# Side-chain replacements in a nanobody against a TusA family sulfurtransferase

The target was a sulfurtransferase TusA family protein from Alphaproteobacteria.

Target sequence: METLDVRGLKCPLPVLKANKALRGMAPGAELLVLATDPAAEKDFPAFAEETGHGLVSLAKEDEVLRVVLRRREG

Starting nanobody (VHH), numbered sequentially rather than by an antibody scheme: QVQLQESGGGLVQPGSSLRLSCAASGFDISKFILHWVRQAPGKGPEWVSSITAIRGITNYATSVKGRFSISRDNPSKTLYLQMNSLRPEDSAVYYCAAFGFRKEGGDYSVEFYRGQGTQVTVSS

Predicted starting complex, target first:
């Protein structure tokens, strides 16, 4: 599983970088994103919903949001 | 072409209320996540609140929960922040921001816009 570390970055950079990483991945592959921007907690679910990528999991521990996204088909 | 313009800021006493507006032009806000972000002098930006596009789900920073209320009016292309029980620590420049996605050639690109801000000062 590929990991993207965007801790310390603010909206829109976490989602911008996640979108770029997912473009380079095969359909069904999973990406772990590490973020600290509080906006990311809402931005990533909306990103998945709008683009069709899967939101596999979203959890926050010790101020770090851990998002697992699944590259969409197509 | 694309613009966000905040208004409604001012100088108020602690415990007062203010209503901020953010007028959008040049794009359809109905498909955007909308945010309020504030920045006090010498500090980095602090996320305040957001409202989602499809379901209108709201979320708030812990420091403002129960005092602030975000809303949107898509037909008038306007985002609002109702701020009640204002405190000196709420003093900042308040920015609205719009965050969305556009499909291009089978992929998505991110669109992000931010206004120039409106000053809120809470002082006794």
């Amino acid at each position: 599983m590929e990991t993207l570390d965007v801790r310390g970055l603010k909206c829109p950079l976490p989602v911008l970088k996640a979108n770029k990483a997912l473009r380079g991945m095969a359909p069904g592959a999973e990406l772990l994103v590490l973020a600290t921007d509080p906006a990311a907690e809402k931005d990533f679910p909306a990103f998945a919903e709008e683009t069709g990528h899967g939101l596999v999991s979203l959890a926050k521990e010790d101020e770090v949001l851990r998002v697992v996204l699944r590259r969409r088909e197509g | 072409q694309v613009q966000l313009q905040e208004s409604g800021g001012g100088l108020v006493q602690p415990g007062s209320s203010l209503r901020l507006s953010c007028a959008a032009s040049g794009f359809d806000i109905s498909k955007f996540i909308l945010h309020w972000v504030r920045q006090a002098p010498g500090k980095g930006p602090e996320w305040v609140s957001s409202i989602t596009a499809i379901r209108g789900i709201t979320n708030y920073a812990t420091s403002v929960k129960g005092r602030f209320s975000i809303s949107r009016d898509n037909p008038s292309k306007t985002l609002y922040l109702q701020m009640n029980s204002l405190r000196p620590e709420d003093s900042a420049v308040y920015y609205c921001a719009a965050f969305g996605f556009r499909k291009e050639g089978g992929d998505y690109s991110v669109e992000f816009y931010r206004g120039q801000g409106t000053q809120v000062t809470v002082s006794s």

All structures and outcomes described here were predicted by computation, and none was measured.

## Variant 1: F99T

The replacement F99T, in the binder's CDR3, ranked far worse than the starting design, which remained the baseline. F99 had rested against target residues C11, P12, V15 and D43, whereas the threonine variant could not be placed reliably on the target. A short, partly polar side chain was probably unable to cover this largely nonpolar patch.

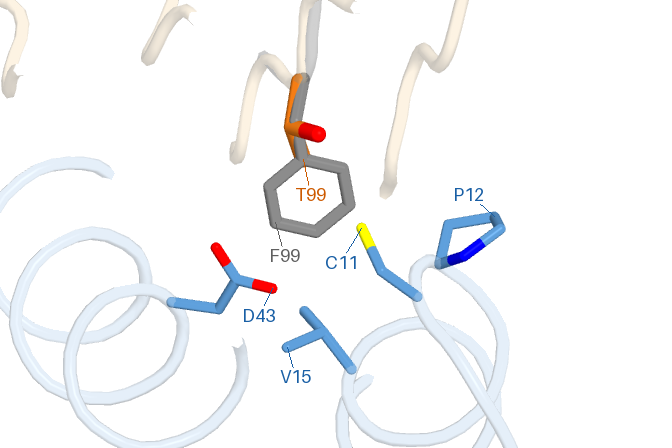
F99T laid onto the earlier design's pose, with the old side chain in gray, the new one in orange and target residues C11, P12, V15 and D43 in blue. Throughout, dashed lines are the polar contacts of just the one model drawn; some don't hold up in repeat predictions, and the text doesn't count them.

## Variant 2: S50P

In CDR2, S50P was strongly disfavored by the calculation. The serine had only grazed target K42, yet with proline no dependable complex emerged. So slight a contact hardly explained the loss. More likely, proline's restricted backbone and missing amide hydrogen disturbed the strand leading into the loop.

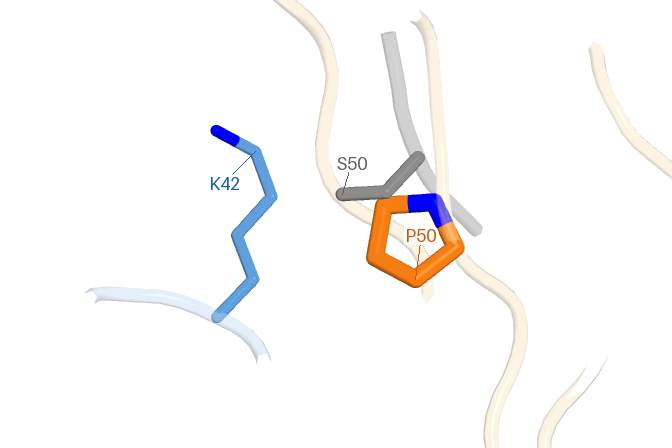
S50P beside target K42.

## Variant 3: I54Y

I54Y, also in CDR2, ranked better and became the baseline. Isoleucine had packed against target E49, while tyrosine merely brushed it, so the contacts did not account for the gain. A ring with a polar hydroxyl may have suited this acidic stretch of helix better than a purely aliphatic group.

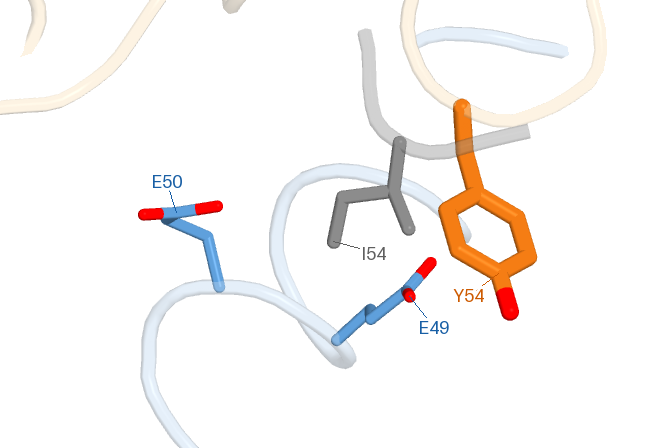
I54Y with target residues E49 and E50.

## Variant 4: H35F

With H35F in CDR1, the design ranked far worse than the I54Y baseline. H35 had lain against target A39 and formed a hydrogen bond to target D43; the variant had no well-defined binding mode. Phenylalanine kept a flat ring but offered no polar partner for the carboxylate, a plausible reason for the decline.

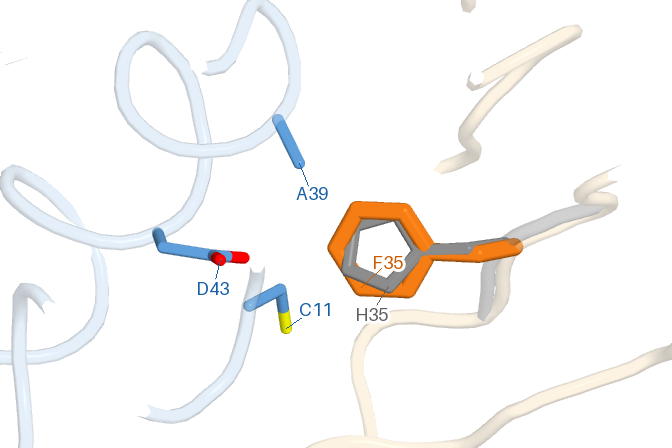
H35F superimposed on the earlier design's pose, with target residues C11, A39 and D43.

## Variant 5: H35W

Tryptophan at the same position, H35W, was heavily disfavored. No trustworthy arrangement replaced the one in which histidine met target A39 and D43. An indole can donate a hydrogen bond, but it is bulkier and holds its donor elsewhere. Together, the two replacements suggested that this site needed both compactness and a well-placed polar atom.

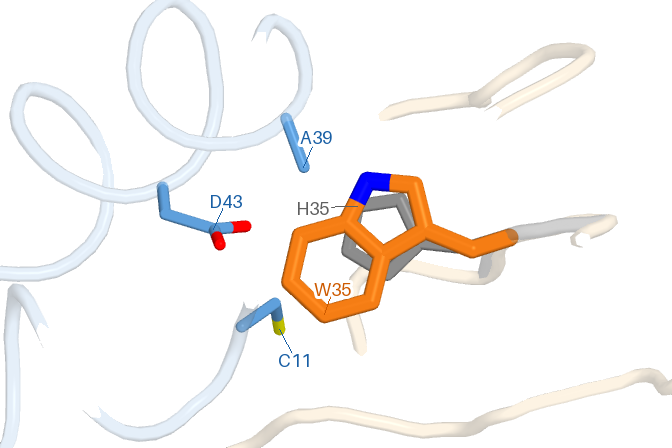
H35W laid onto the earlier design's pose, near target residues C11, A39 and D43.

## Variant 6: F112V

The CDR3 replacement F112V ranked far below the baseline. The phenyl ring had covered target C11 and P12, where a loop runs into a helix, and without it the prediction did not settle on a complex. Valine is also hydrophobic, so the likely shortfall lay in reach and shape.

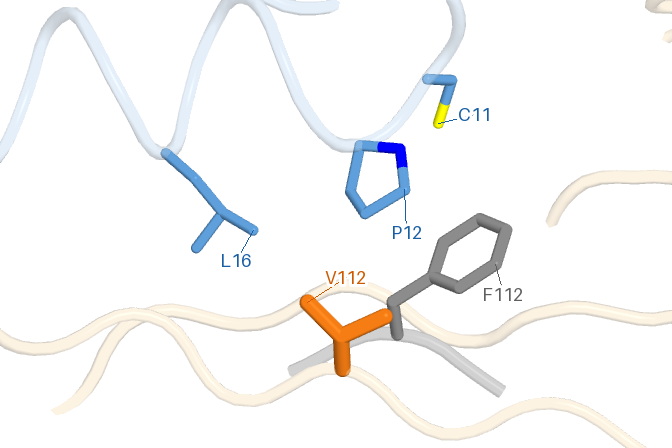
F112V with target residues C11, P12 and L16.

## Variant 7: F99Y

Adding a hydroxyl through F99Y gave a variant that ranked worse. Tyrosine retained the contacts with target C11, V15 and D43 and gained a hydrogen bond to D43, but no longer packed against P12. Elsewhere, binder F101 reached target T51 and binder D107 formed a salt bridge with target R71, while binder Y108 lost its packing against target E50.

The added polar contacts thus brought no net benefit. The cost of burying a hydroxyl, or of fitting a longer side chain, may have outweighed them.

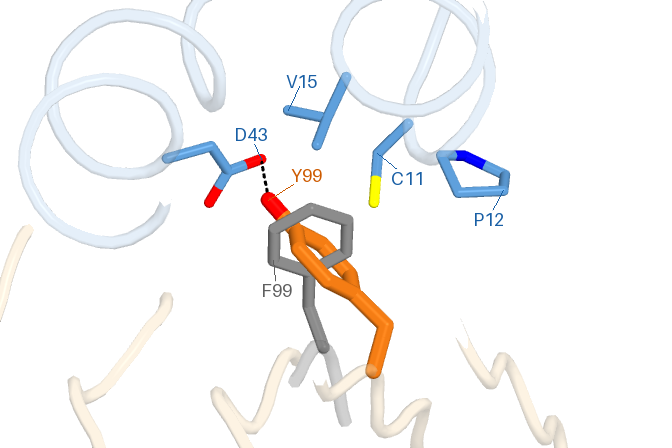
F99Y among target residues C11, P12, V15 and D43.

## Variant 8: F99W

The calculation strongly disfavored F99W. Where phenylalanine had fitted against target C11, P12, V15 and D43, tryptophan left the binder without a credible placement. Read alongside the tyrosine result, this pointed to a space with little room for anything larger than a phenyl ring.

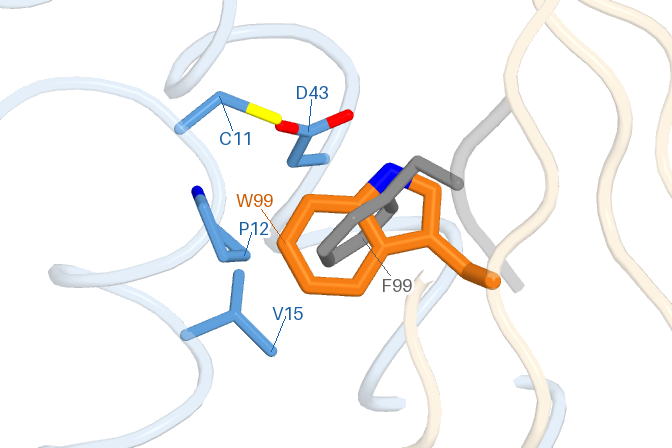
F99W with target residues C11, P12, V15 and D43.

## Variant 9: T52D

T52D, in CDR2, left the ranking essentially unchanged and was not carried forward. Threonine had scarcely reached target K42, whereas aspartate packed against it. Binder I33 and S50 also closed on that lysine, and binder N59 gained a hydrogen bond to it. A carboxylate complements lysine's charge, but the price of removing water from both groups may have canceled the advantage.

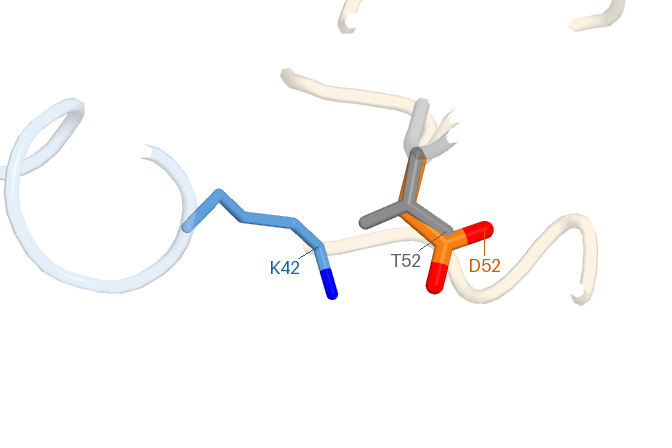
T52D next to target K42.

## Variant 10: E111L

E111L, in CDR3, was favored by the calculation and joined I54Y in the baseline. Neither glutamate nor leucine made a persistent contact with the target. At other positions, binder I33 gained packing against target K42 and binder Y108 lost its packing against target R72. These shifts offered no clear explanation, although an indirect effect on the conformation of CDR3 was possible.

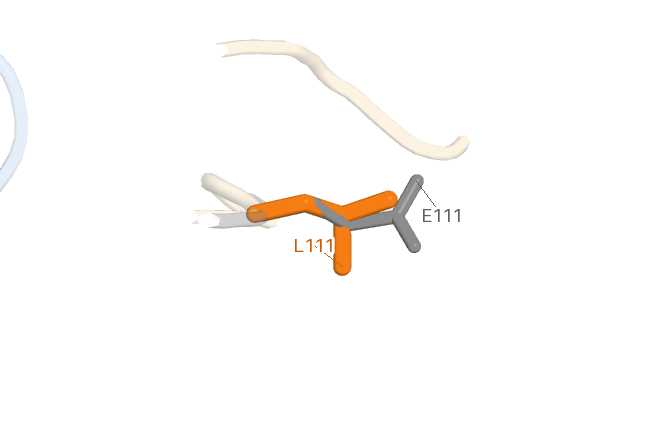
E111L, with no target residue near enough to be drawn.

## Variant 11: T52S

Against the I54Y/E111L baseline, T52S ranked worse. The faint contact between threonine and target K42 disappeared, and serine made no steady contact in its place. Since the hydroxyl was preserved, the missing methyl group was the likely cause, whether it had helped to meet the lysine or to support CDR2.

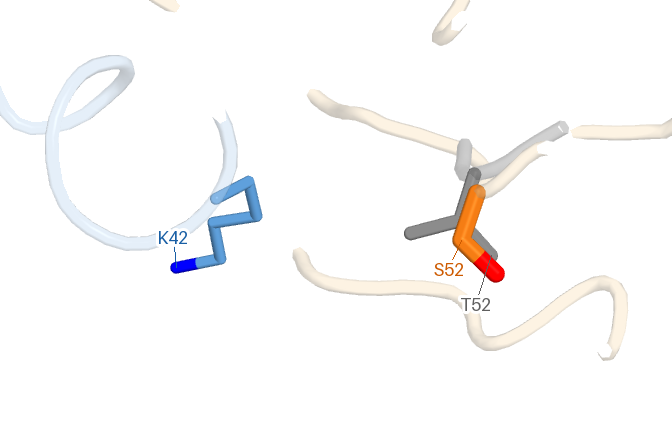
T52S beside target K42.

## Variant 12: Y108R

Y108R, in CDR3, ranked far worse. The tyrosine had packed against target E50 and T51 and hydrogen-bonded to the backbone of E50, while its own backbone bonded to target N19 and R23. The arginine variant yielded no reliable complex.

Although arginine could in principle pair with a glutamate, it probably could not reproduce the rigid ring and its precisely held hydroxyl. It would also have brought positive charge near target R23 and R72.

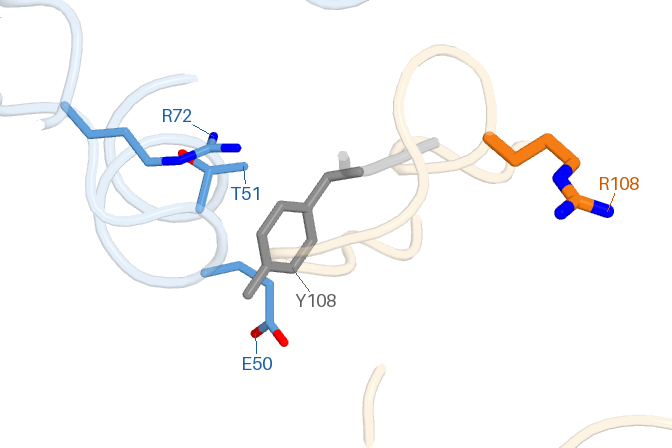
Y108R superimposed on the earlier design's pose, with target residues E50, T51 and R72.

## Variant 13: F99L

F99L ranked far better, making I54Y/F99L/E111L the baseline. Leucine kept the packing against target C11 and D43 but gave up that against P12 and V15. Meanwhile, CDR2 engaged more closely: binder T52 packed against target K42, and binder Y54 both packed against target E50 and formed a hydrogen bond to it.

One reading was that a smaller, still hydrophobic side chain let the rest of the binder settle onto the target. This agreed with the earlier variants at position 99, among which threonine appeared too small or polar, and tyrosine and tryptophan too large.

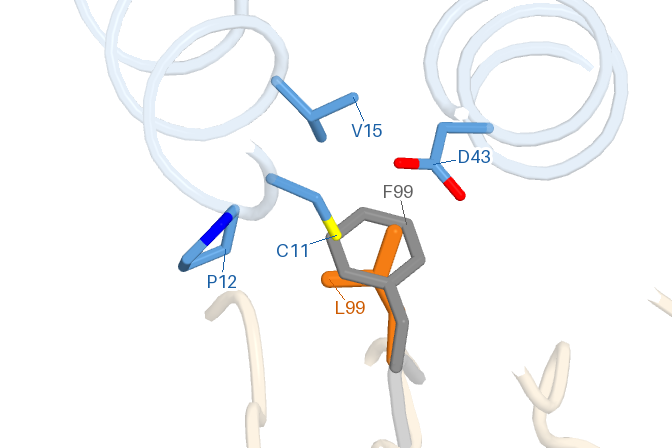
F99L among target residues C11, P12, V15 and D43.

## Variant 14: F112M

On the new baseline, F112M was strongly disfavored. Methionine touched target C11 and P12 just as phenylalanine had. Binder L99 even gained packing against target P12 and V15, as did binder V110 against V15, so the contacts alone did not explain the drop. Taken with F112V, the result suggested that a broad, rigid aromatic face mattered here beyond hydrophobicity.

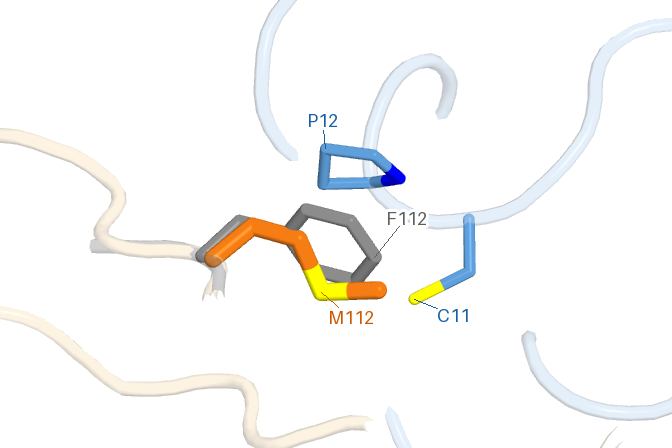
F112M with target residues C11 and P12.

## Variant 15: L99W

The L99W variant ranked far worse, and leucine stayed. Its contacts with target C11 and D43 gave way to an uncertain placement of the whole binder. Tryptophan had now fared poorly at this position in two backgrounds, strengthening the inference that the site was limited by volume.

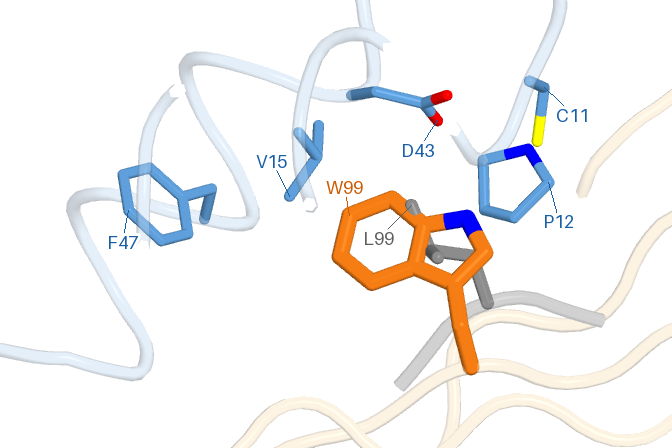
L99W with target residues C11, P12, V15, D43 and F47.

## Variant 16: D107N

D107N, in CDR3, ranked level with the baseline and was not adopted. Aspartate and asparagine both lay against target R23. The starting design's salt bridge from binder D107 to target R72 was already absent from this baseline, which may explain why a neutral side chain of similar shape served equally well.

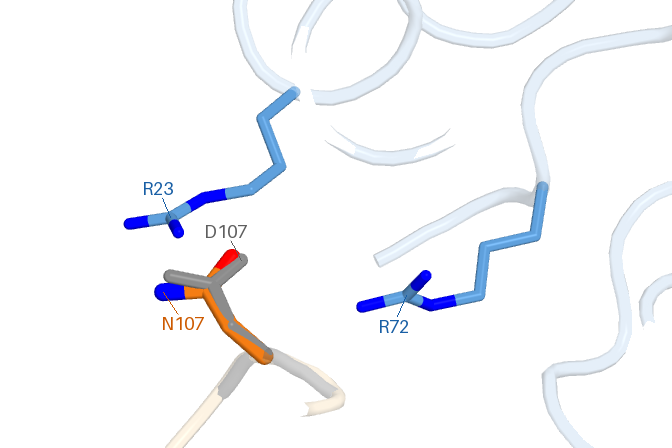
D107N near target residues R23 and R72.

## Variant 17: T52S

Tried again with L99 in place, T52S was disfavored by the calculation. Threonine by now packed against target K42, and serine lost that contact. Binder S50 picked up packing against the lysine, apparently without making up the difference. Since aspartate had earlier been tolerated, position 52 seemed to need somewhat more bulk than serine supplied.

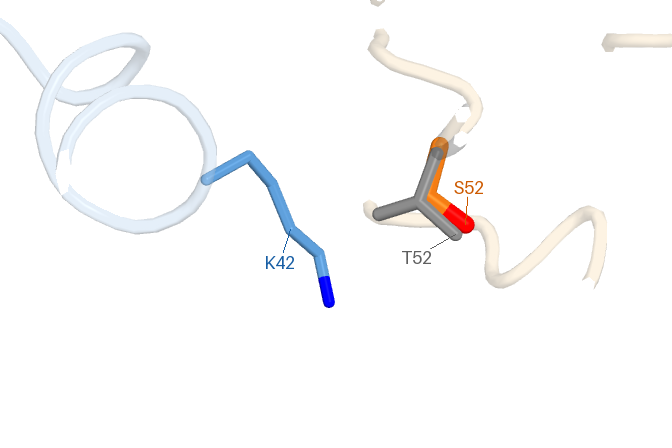
T52S with target K42.

## Variant 18: F101N

F101N, in CDR3, ranked far below the baseline. Phenylalanine had spanned target V15 on one helix and A46, F47 and E50 on another. Asparagine held no lasting contact with the target, and the binder adopted a different pose. The ring had probably served as a hydrophobic anchor that a small polar amide could not replace.

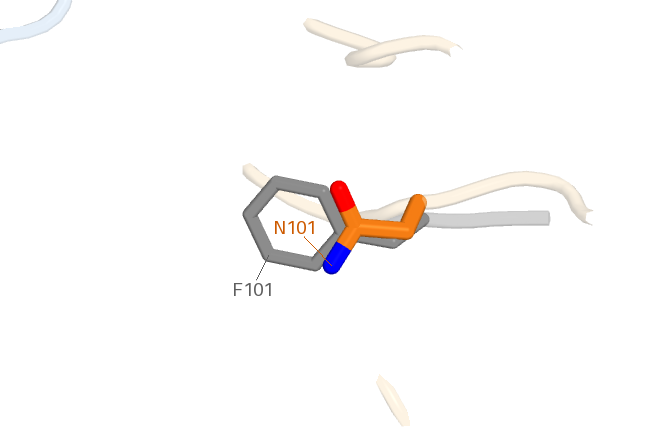
F101N with the old binder laid onto the new pose and no target residue close enough to be drawn.

## The resulting design and the target's preferences

The best design overall was I54Y/F99L/E111L, which ranked far better than the start and had a confidently predicted interface.

Final sequence: QVQLQESGGGLVQPGSSLRLSCAASGFDISKFILHWVRQAPGKGPEWVSSITAYRGITNYATSVKGRFSISRDNPSKTLYLQMNSLRPEDSAVYYCAALGFRKEGGDYSVLFYRGQGTQVTVSS

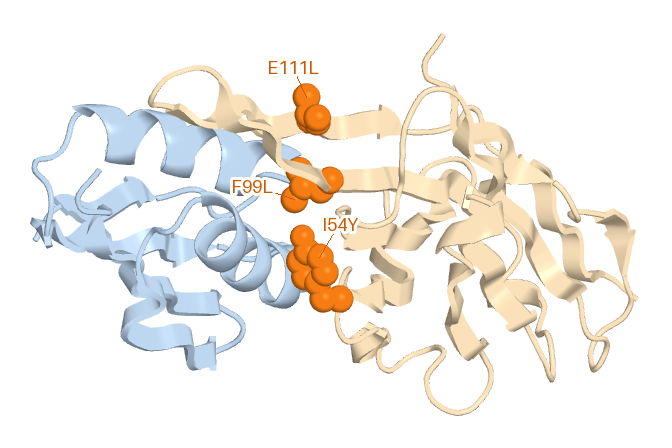
The whole final complex, with the target in pale blue, the binder in pale orange and the side chains that differ from the start as orange spheres.

The predictions favored a binder whose CDR3 met the target with nonpolar side chains of particular sizes and shapes. At binder position 99, facing target C11 and D43, leucine was preferred to phenylalanine, while larger rings and threonine were disfavored. Phenylalanine was the best residue tried at binder position 112, over target C11 and P12, and at position 101, between the target helices. Binder Y108 combined ring packing with hydrogen bonds around target E50, T51 and N19.

Outside CDR3, the calculation favored a compact polar partner for target D43, supplied by binder H35. Binder position 52 accepted threonine or aspartate beside target K42, and tyrosine was preferred to isoleucine at position 54, beside target E49 and E50. Binder I33, W47, N59, G106 and V110 also lined the modelled interface but were never varied. The charge of binder D107 appeared dispensable, and leucine was favored at position 111 without any steady target contact.

The changes to avoid, by these predictions, were larger rings at binder positions 35 and 99, loss of the aromatic side chains at 101, 108 and 112, proline at 50 and serine at 52. Additional contacts were no guarantee of a better ranking, and the fit of each side chain to its site appeared to matter more.